The target is Translation elongation factor EFTs/EF1B dimerisation domain-containing protein.

Target sequence: MHKVIHTYTHPGGQVGVMVEASCETDFAGRTDVFGTFVHDVALQVAAMAPESVEKLMAQDYVKDGSRTIAGLLAAVKEELKEDCAITRFVRWYTVEETKV

Starting nanobody binder, numbered sequentially along the chain: EVQLVESGGGLVEAGGSLRLSCVASGLTRIIIVMAWFRQVPGQEREFVSHINWDDGSTYYADSVKGRFTISRDNAKNAMYLQMNELKPDDTAVYYCAAALRDPDDEDEQYGTAFWGQGTQVTVSS

Predicted starting complex, target first:
């Protein structure tokens, strides 16, 4: 089992994302197919703020609305011929304090 | 053009040994990791072993631990799989795979995957 954490900070520094992804082997985990997918998921999370991994998988991909995130993952699995997943993520954004 | 060429497959009796070779050619990129996979027709491809090119560290599927040994020759851009104590269940087409990165790429973690054409290993009982 190979796992990686990918981080993304949106330009301007007001949104930050961490995504954890997995695949079966270090070989697959070192491919640009896998790396590009994980980065695209981080961008998707930053842009669309999904509530869960399940909701994320059902979202239309922000860069190509004809595809879902689940569809992107399925294509990655087919190319790498092994199981891959997004296991968890967090999204932070800057907040302003409400003062009286 | 990157090419991965496997050799060393064949027919062997159970308990016997084979040594597979994979030679990478046409390299303008840097090898990150090379691996062996195997596939029986009608089944999903199975990971066998990999070797990281930077430090030489190895990893094996449980089904082959203690029987198979992966190794490399950096000067020849070659990877080898010594397969001992072969069993009928090891019968498959064995594929060489490699992840290669562009030397100018800022992201040294990932590379493009390349696959060989496969070599048949048949173990008779």

All structures and binding effects described here come from computation, and none has been measured.

## Mutant 1: positions 32, 109 and 110

Swapping the binder's I to E at position 32, Q to L at position 109 and Y to W at position 110 makes predicted affinity far lower than in the starting design, which is the baseline. There, I32 in CDR1 rests against target R30, and the backbone of Q109 in CDR3 hydrogen-bonds to the same arginine. Binder Y110 lies across target G29, R30, T31, D32 and G35. The mutant cannot be placed reliably on the target, so its new contacts are unknown. Lost nonpolar contact at 32 or an oversized ring at 110 could be responsible.

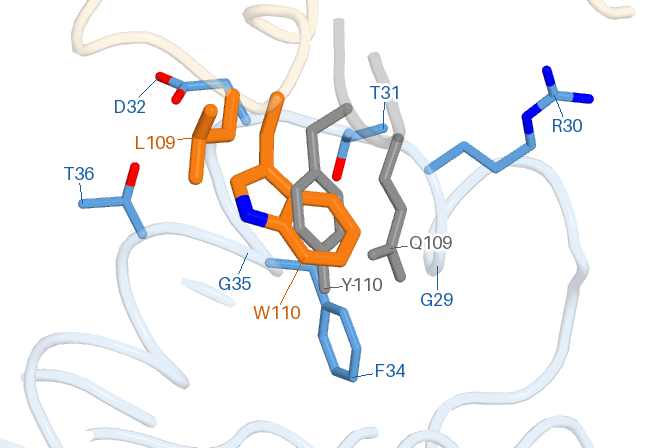
Y to W at position 110 and Q to L at position 109 near target G29 to D32 and G35, with old side chains gray, new ones orange and target residues blue. Only one of the repeated predictions is pictured each time, with dashes for its possible hydrogen bonds; the description keeps to bonds found in a majority of the models.

## Mutant 2: positions 32, 99 and 113

With I to Y at position 32, A to M at position 99 and A to D at position 113, the modelled interface deteriorates sharply. In the baseline, binder I32 touches target R30, while two CDR3 alanines flank target F27: A99 sits against it, and A113 grazes both it and T31. No dependable binding arrangement emerges for the mutant. A carboxylate beside a phenyl ring may be costly to bury, although the three swaps cannot be judged separately.

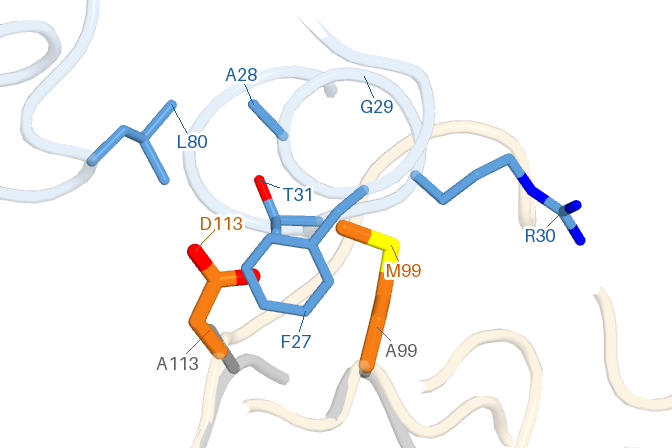
A to D at position 113 and A to M at position 99, overlaid on the baseline pose near target F27, R30 and T31.

## Mutant 3: position 97

A single swap, A to V at position 97, greatly reduces predicted binding. Binder A97, at the base of CDR3, contacts target F27, as do binder A35, F37 and W115. With valine, the position of the binder becomes uncertain. Valine is also hydrophobic, so the likely problem is shape: its branched side chain may take up room that the target's ring needs.

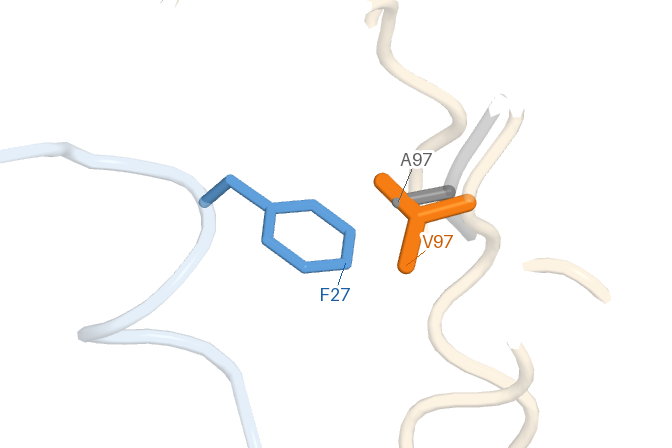
A to V at position 97 beside target F27.

## Mutant 4: positions 109, 110 and 111

This mutant combines Q to W at position 109, Y to S at position 110 and G to V at position 111, and its predicted affinity is much lower. In the baseline, this stretch of CDR3 provides the broad contact of Y110 and backbone hydrogen bonds from Q109 to target R30 and from G111 to target R30 and D32. The mutant has no well-defined bound structure. Serine cannot cover the surface that tyrosine does, and valine may hinder the close approach of the two backbones.

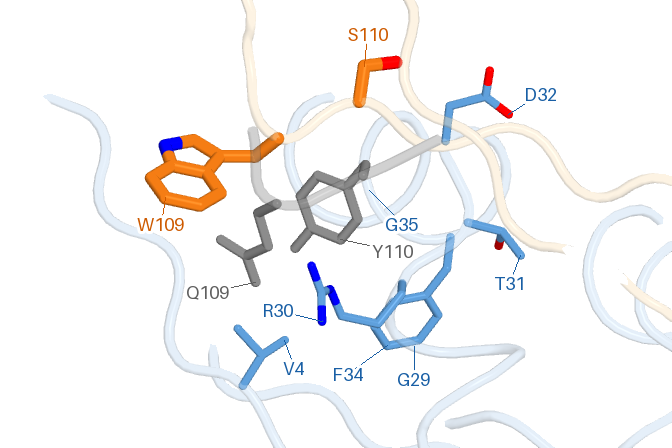
Q to W at position 109 and Y to S at position 110, overlaid on the baseline pose near target G29 to D32 and G35.

## Mutant 5: positions 110, 111 and 112

Predicted binding is strongly reduced by Y to F at position 110, G to L at position 111 and T to H at position 112. Binder T112 originally hydrogen-bonds to target D32, next to the backbone pairing made by G111. The mutant's contacts cannot be read with confidence. Phenylalanine keeps the ring of Y110, so the other two swaps look more disruptive on chemical grounds, but none is tested alone here.

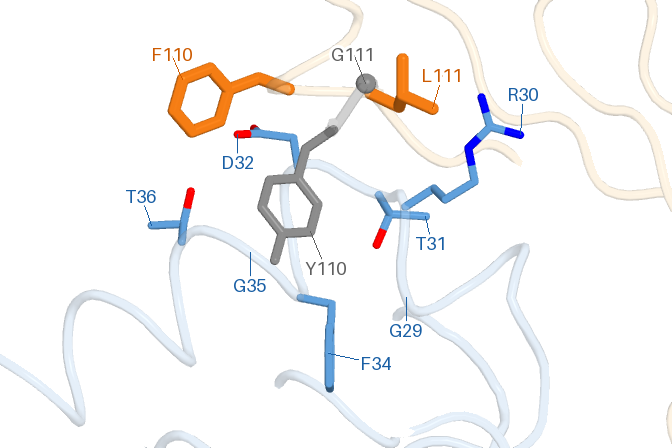
Y to F at position 110 and G to L at position 111 near target G29 to D32 and G35.

## Mutant 6: positions 32, 98 and 99

The swaps I to V at position 32, A to P at position 98 and A to S at position 99 give far lower predicted affinity. Baseline I32 meets target R30, A99 meets target F27, and A98 only brushes that ring. The mutant does not settle into a credible complex. Proline removes a backbone NH and could distort the base of CDR3, while valine shortens one nonpolar contact and serine makes another more polar.

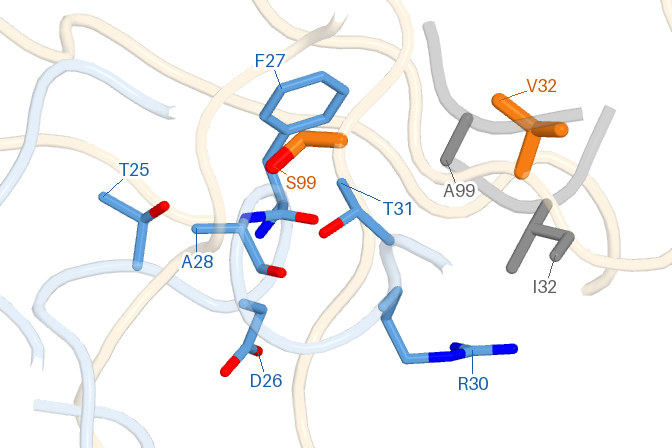
I to V at position 32 and A to S at position 99, overlaid on the baseline pose near target D26, F27 and R30.

## Mutant 7: positions 99, 109 and 112

The modelled interface deteriorates severely with A to I at position 99, Q to L at position 109 and T to Y at position 112. These binder positions originally supply contact with target F27, a backbone hydrogen bond to target R30 and a hydrogen bond to target D32, respectively. All three new side chains are largely hydrophobic. Because the mutant's placement is unreliable, the contacts do not show which swap causes the loss.

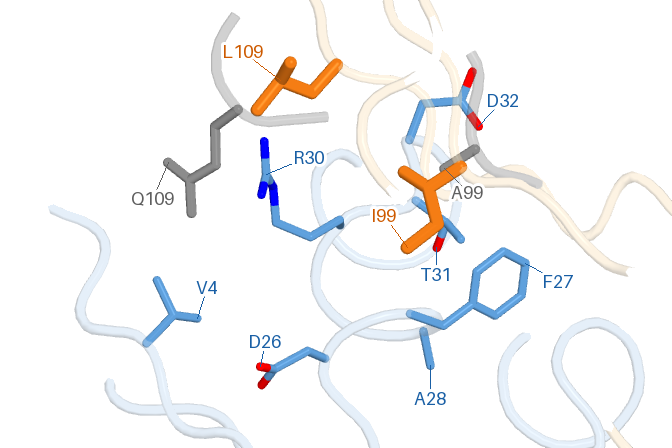
Q to L at position 109 and A to I at position 99, overlaid on the baseline pose near target F27, R30 and D32.

## Mutant 8: positions 32, 35 and 110

Combining I to Q at position 32, A to I at position 35 and Y to H at position 110 leaves predicted affinity much lower. Binder A35 in CDR1 borders target F27 in the baseline, while I32 and Y110 both touch target R30. No trustworthy complex is obtained for the mutant. Isoleucine at 35 might crowd F27, and glutamine and histidine offer less nonpolar surface than the residues they replace.

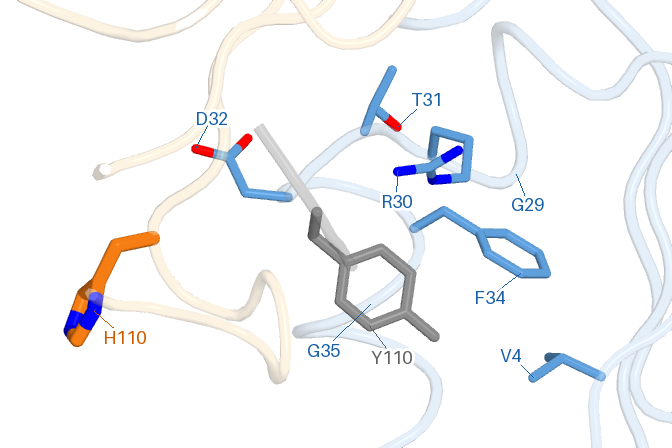
Y to H at position 110, overlaid on the baseline pose near target G29 to D32 and G35.

## Mutant 9: positions 32, 33 and 113

Here the swaps are I to L at position 32, V to G at position 33 and A to F at position 113, and predicted binding is heavily reduced. Binder V33 originally bridges target F27 and R30, with I32 also on R30 and A113 at the edge of F27 and T31. How the mutant would sit is unresolved. Glycine removes the bridging side chain, and phenylalanine may be too large for the space at 113.

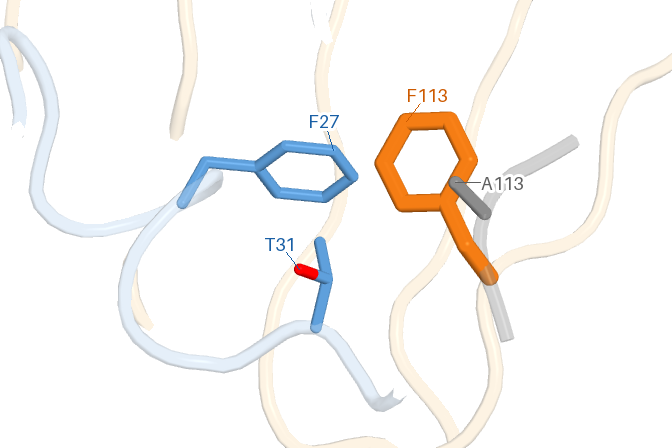
A to F at position 113 beside target F27 and T31.

## Mutant 10: position 111

On its own, G to N at position 111 lowers predicted affinity drastically. Binder G111 makes backbone-to-backbone hydrogen bonds with target R30 and D32, and the asparagine mutant has no secure placement. The pairing probably depends on glycine's lack of a side chain or on its unusual backbone freedom. That reading also fits the losses in mutants 4 and 5, which carry valine and leucine here.

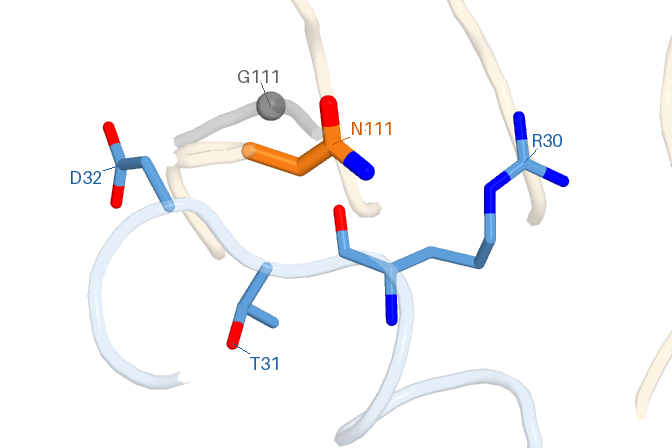
G to N at position 111, overlaid on the baseline pose near target R30, T31 and D32.

## Mutant 11: position 98

The swap A to Y at position 98 causes a large deterioration of the modelled interface. Binder A98 has only marginal contact with target F27, and the mutant yields no convincing complex, so direct contacts explain little. One possibility is that this position supports the shape of CDR3, which neither tyrosine nor the proline of mutant 6 may preserve.

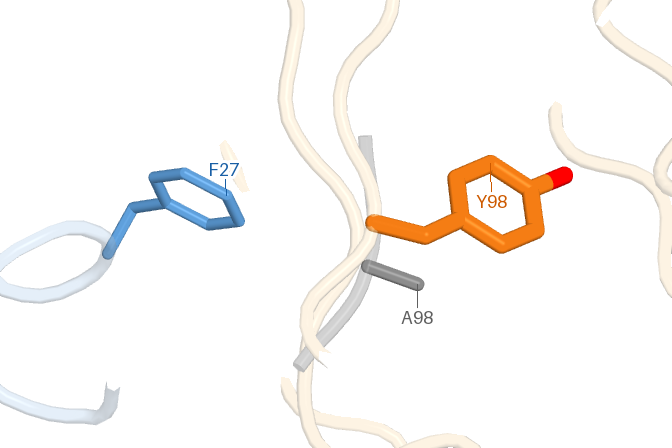
A to Y at position 98 near target F27.

## Mutant 12: positions 32, 35 and 112

Predicted affinity is far lower after I to Y at position 32, A to E at position 35 and T to R at position 112. The original binder residues contact target R30, F27 and D32, respectively. Arginine could in principle pair with target D32, but the mutant's structure is too uncertain to show this. Glutamate at 35 would bring charge and bulk into the nonpolar surroundings of target F27, a plausible but unisolated cause.

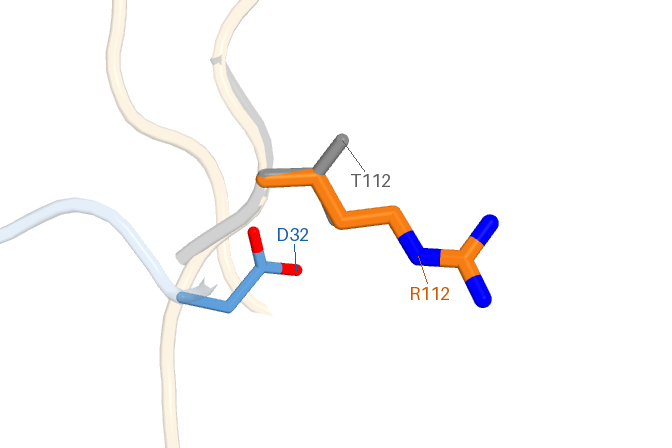
T to R at position 112, overlaid on the baseline pose beside target D32.

## Mutant 13: positions 52, 110 and 112

With N to M at position 52, Y to F at position 110 and T to H at position 112, predicted binding is reduced. Binder N52 in CDR2 lies just within reach of target D26 and R30, Y110 covers the surface around R30, and T112 hydrogen-bonds to target D32. This mutant also lacks a reliable bound structure. It shares two swaps with mutant 5 but keeps G111, and its milder loss is compatible with a role for that glycine. The starting design remains the baseline.

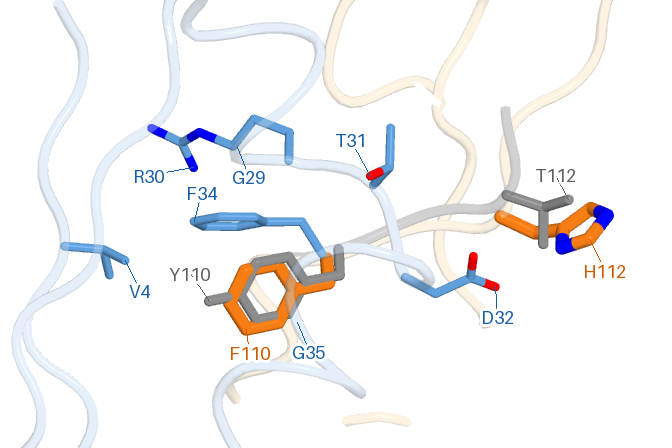
Y to F at position 110 and T to H at position 112 near target G29 to D32 and G35.

## Mutant 14: positions 35, 109 and 110

A mutant with A to W at position 35, Q to W at position 109 and Y to R at position 110 has much lower predicted affinity. It alters the small side chain against target F27, a residue whose backbone bonds to target R30, and the ring spanning target G29 to D32 and G35. Its new contacts are undetermined. Tryptophan at 35 may overfill the space beside F27, in keeping with the losses when isoleucine or glutamate is present there, though always alongside other swaps.

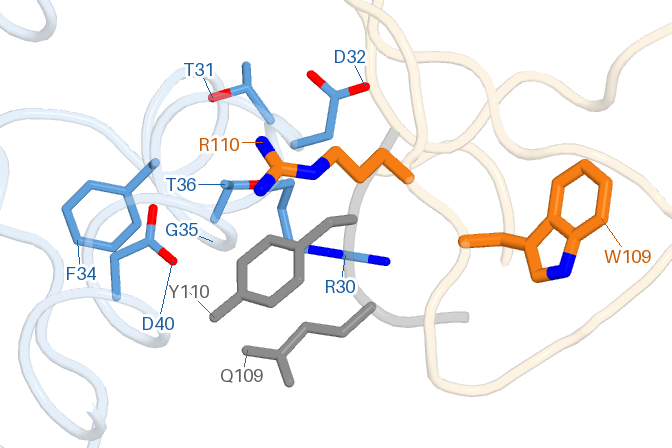
Y to R at position 110 and Q to W at position 109, overlaid on the baseline pose near target R30, T31, D32 and G35.

## Mutant 15: position 99

The single swap A to I at position 99 gives higher predicted affinity. Where the binder's alanine reaches only target F27, isoleucine contacts F27, R30 and T31, probably filling spare room with nonpolar surface. The gain comes even though binder Q109 loses its backbone hydrogen bond to target R30 and binder D105 now lies near the like-charged target D32.

Mutant 7 contains the same swap, so its loss appears to stem from the accompanying swaps at 109 and 112, or from the combination. I99 is carried forward in the new baseline.

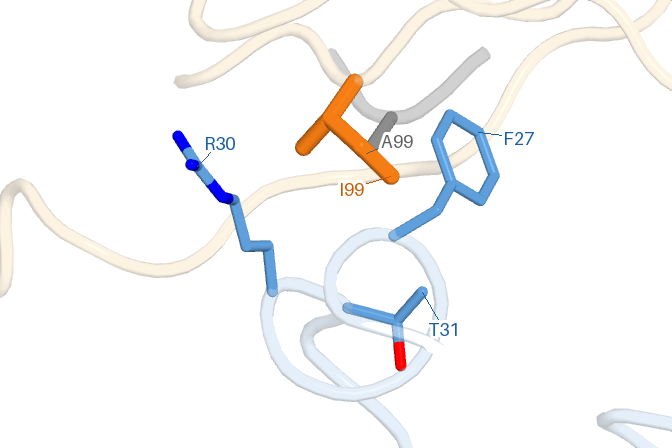
A to I at position 99 beside target F27, R30 and T31.

## Mutant 16: positions 33, 52 and 112

Adding V to I at position 33, N to Y at position 52 and T to E at position 112 greatly improves predicted binding. Binder I33 keeps valine's contacts with target F27 and R30 and extends to D26. Binder N52 hydrogen-bonds to target R30 in the current baseline, whereas Y52 hydrogen-bonds to both D26 and R30 and lies against them. Binder E112 gives up threonine's hydrogen bond to target D32 and hardly contacts it, as might be expected of two acids.

The contacts suggest that the gain arises around D26 and R30, but no swap is isolated, and E112 may simply be tolerated. All three swaps enter the baseline.

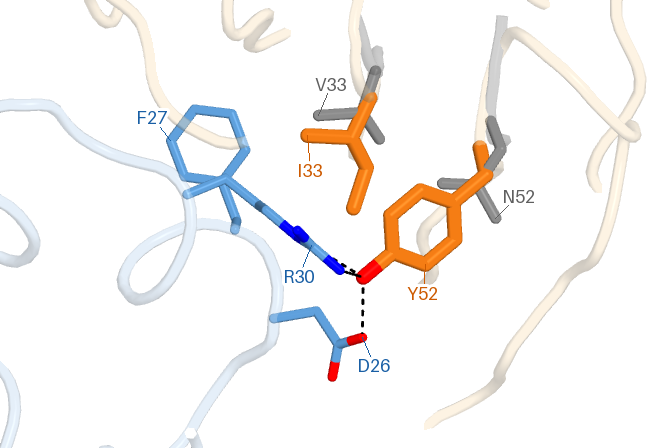
V to I at position 33 and N to Y at position 52 beside target D26, F27 and R30.

## Mutant 17: position 110

Applied to this baseline, Y to R at position 110 makes the modelled interface deteriorate substantially. The binder's tyrosine covers target G29, R30, T31 and G35, and arginine keeps all of these except G29. Binder Q109 regains its backbone hydrogen bond to target R30, but I33 loses contact with target D26 and R30, and Y52 no longer lies against D26. A flexible, positive side chain beside target R30 probably seats less well than the tyrosine ring, with effects that spread to CDR1 and CDR2. The baseline keeps Y110.

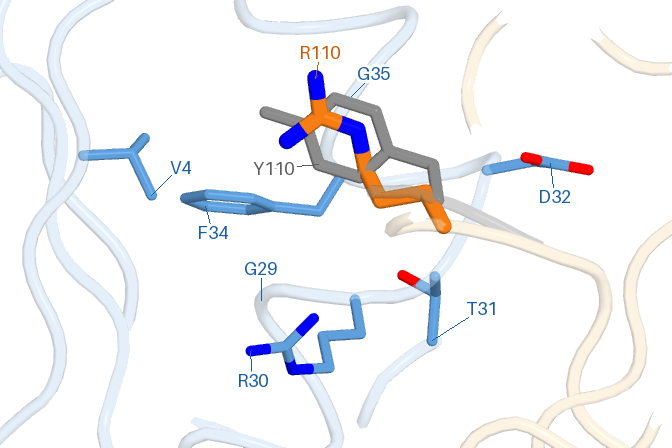
Y to R at position 110 near target G29, R30, T31 and G35.

## The resulting design

The best design is mutant 16, which differs from the start by I33, Y52, I99 and E112. Its predicted affinity is far higher than the starting design's, and its interface is modelled with confidence.

Final sequence: EVQLVESGGGLVEAGGSLRLSCVASGLTRIIIIMAWFRQVPGQEREFVSHIYWDDGSTYYADSVKGRFTISRDNAKNAMYLQMNELKPDDTAVYYCAAILRDPDDEDEQYGEAFWGQGTQVTVSS

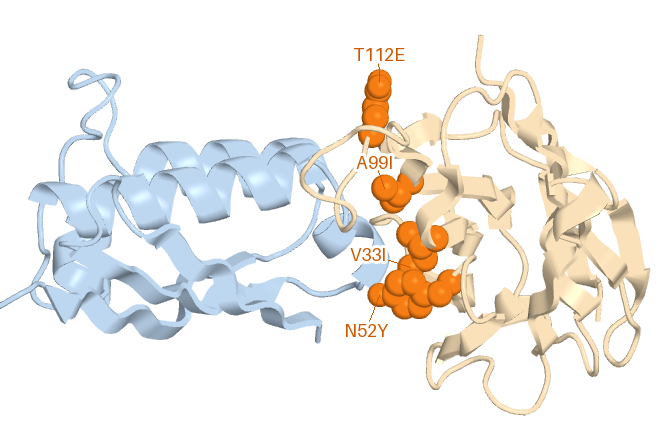
The whole final complex, with the target pale blue, the binder pale orange and the side chains that differ from the start as orange spheres.

## What the predictions favor

The predictions favor a close-fitting nonpolar pocket for target F27, a helical residue surrounded by binder I33, A35, F37, A97, I99, A113 and W115. Size matters position by position. Isoleucine improves on alanine at 99, reaching target R30 and T31 as well, whereas even valine is unfavorable at 97. Alanine is also the safer choice at 98 and, on the weaker evidence of combined swaps, at 35 and 113.

Around target D26 and R30, the favored design offers both nonpolar contact and hydrogen bonds. Binder I32 touches R30, H50 touches D26, and I33 and Y52 reach both, with the tyrosine supplying the hydrogen bonds. Framework F47 covers the adjacent target T25.

In CDR3, the predictions favor tyrosine at 110 to cover target G29, R30, T31 and G35, and glycine at 111 to pair with the backbone of R30 and D32. The hydrogen bonds from binder 109 and 112 appear dispensable, since the best design has neither. The clearest things to avoid are added bulk at 97 and 98, a side chain at 111 and arginine in place of Y110.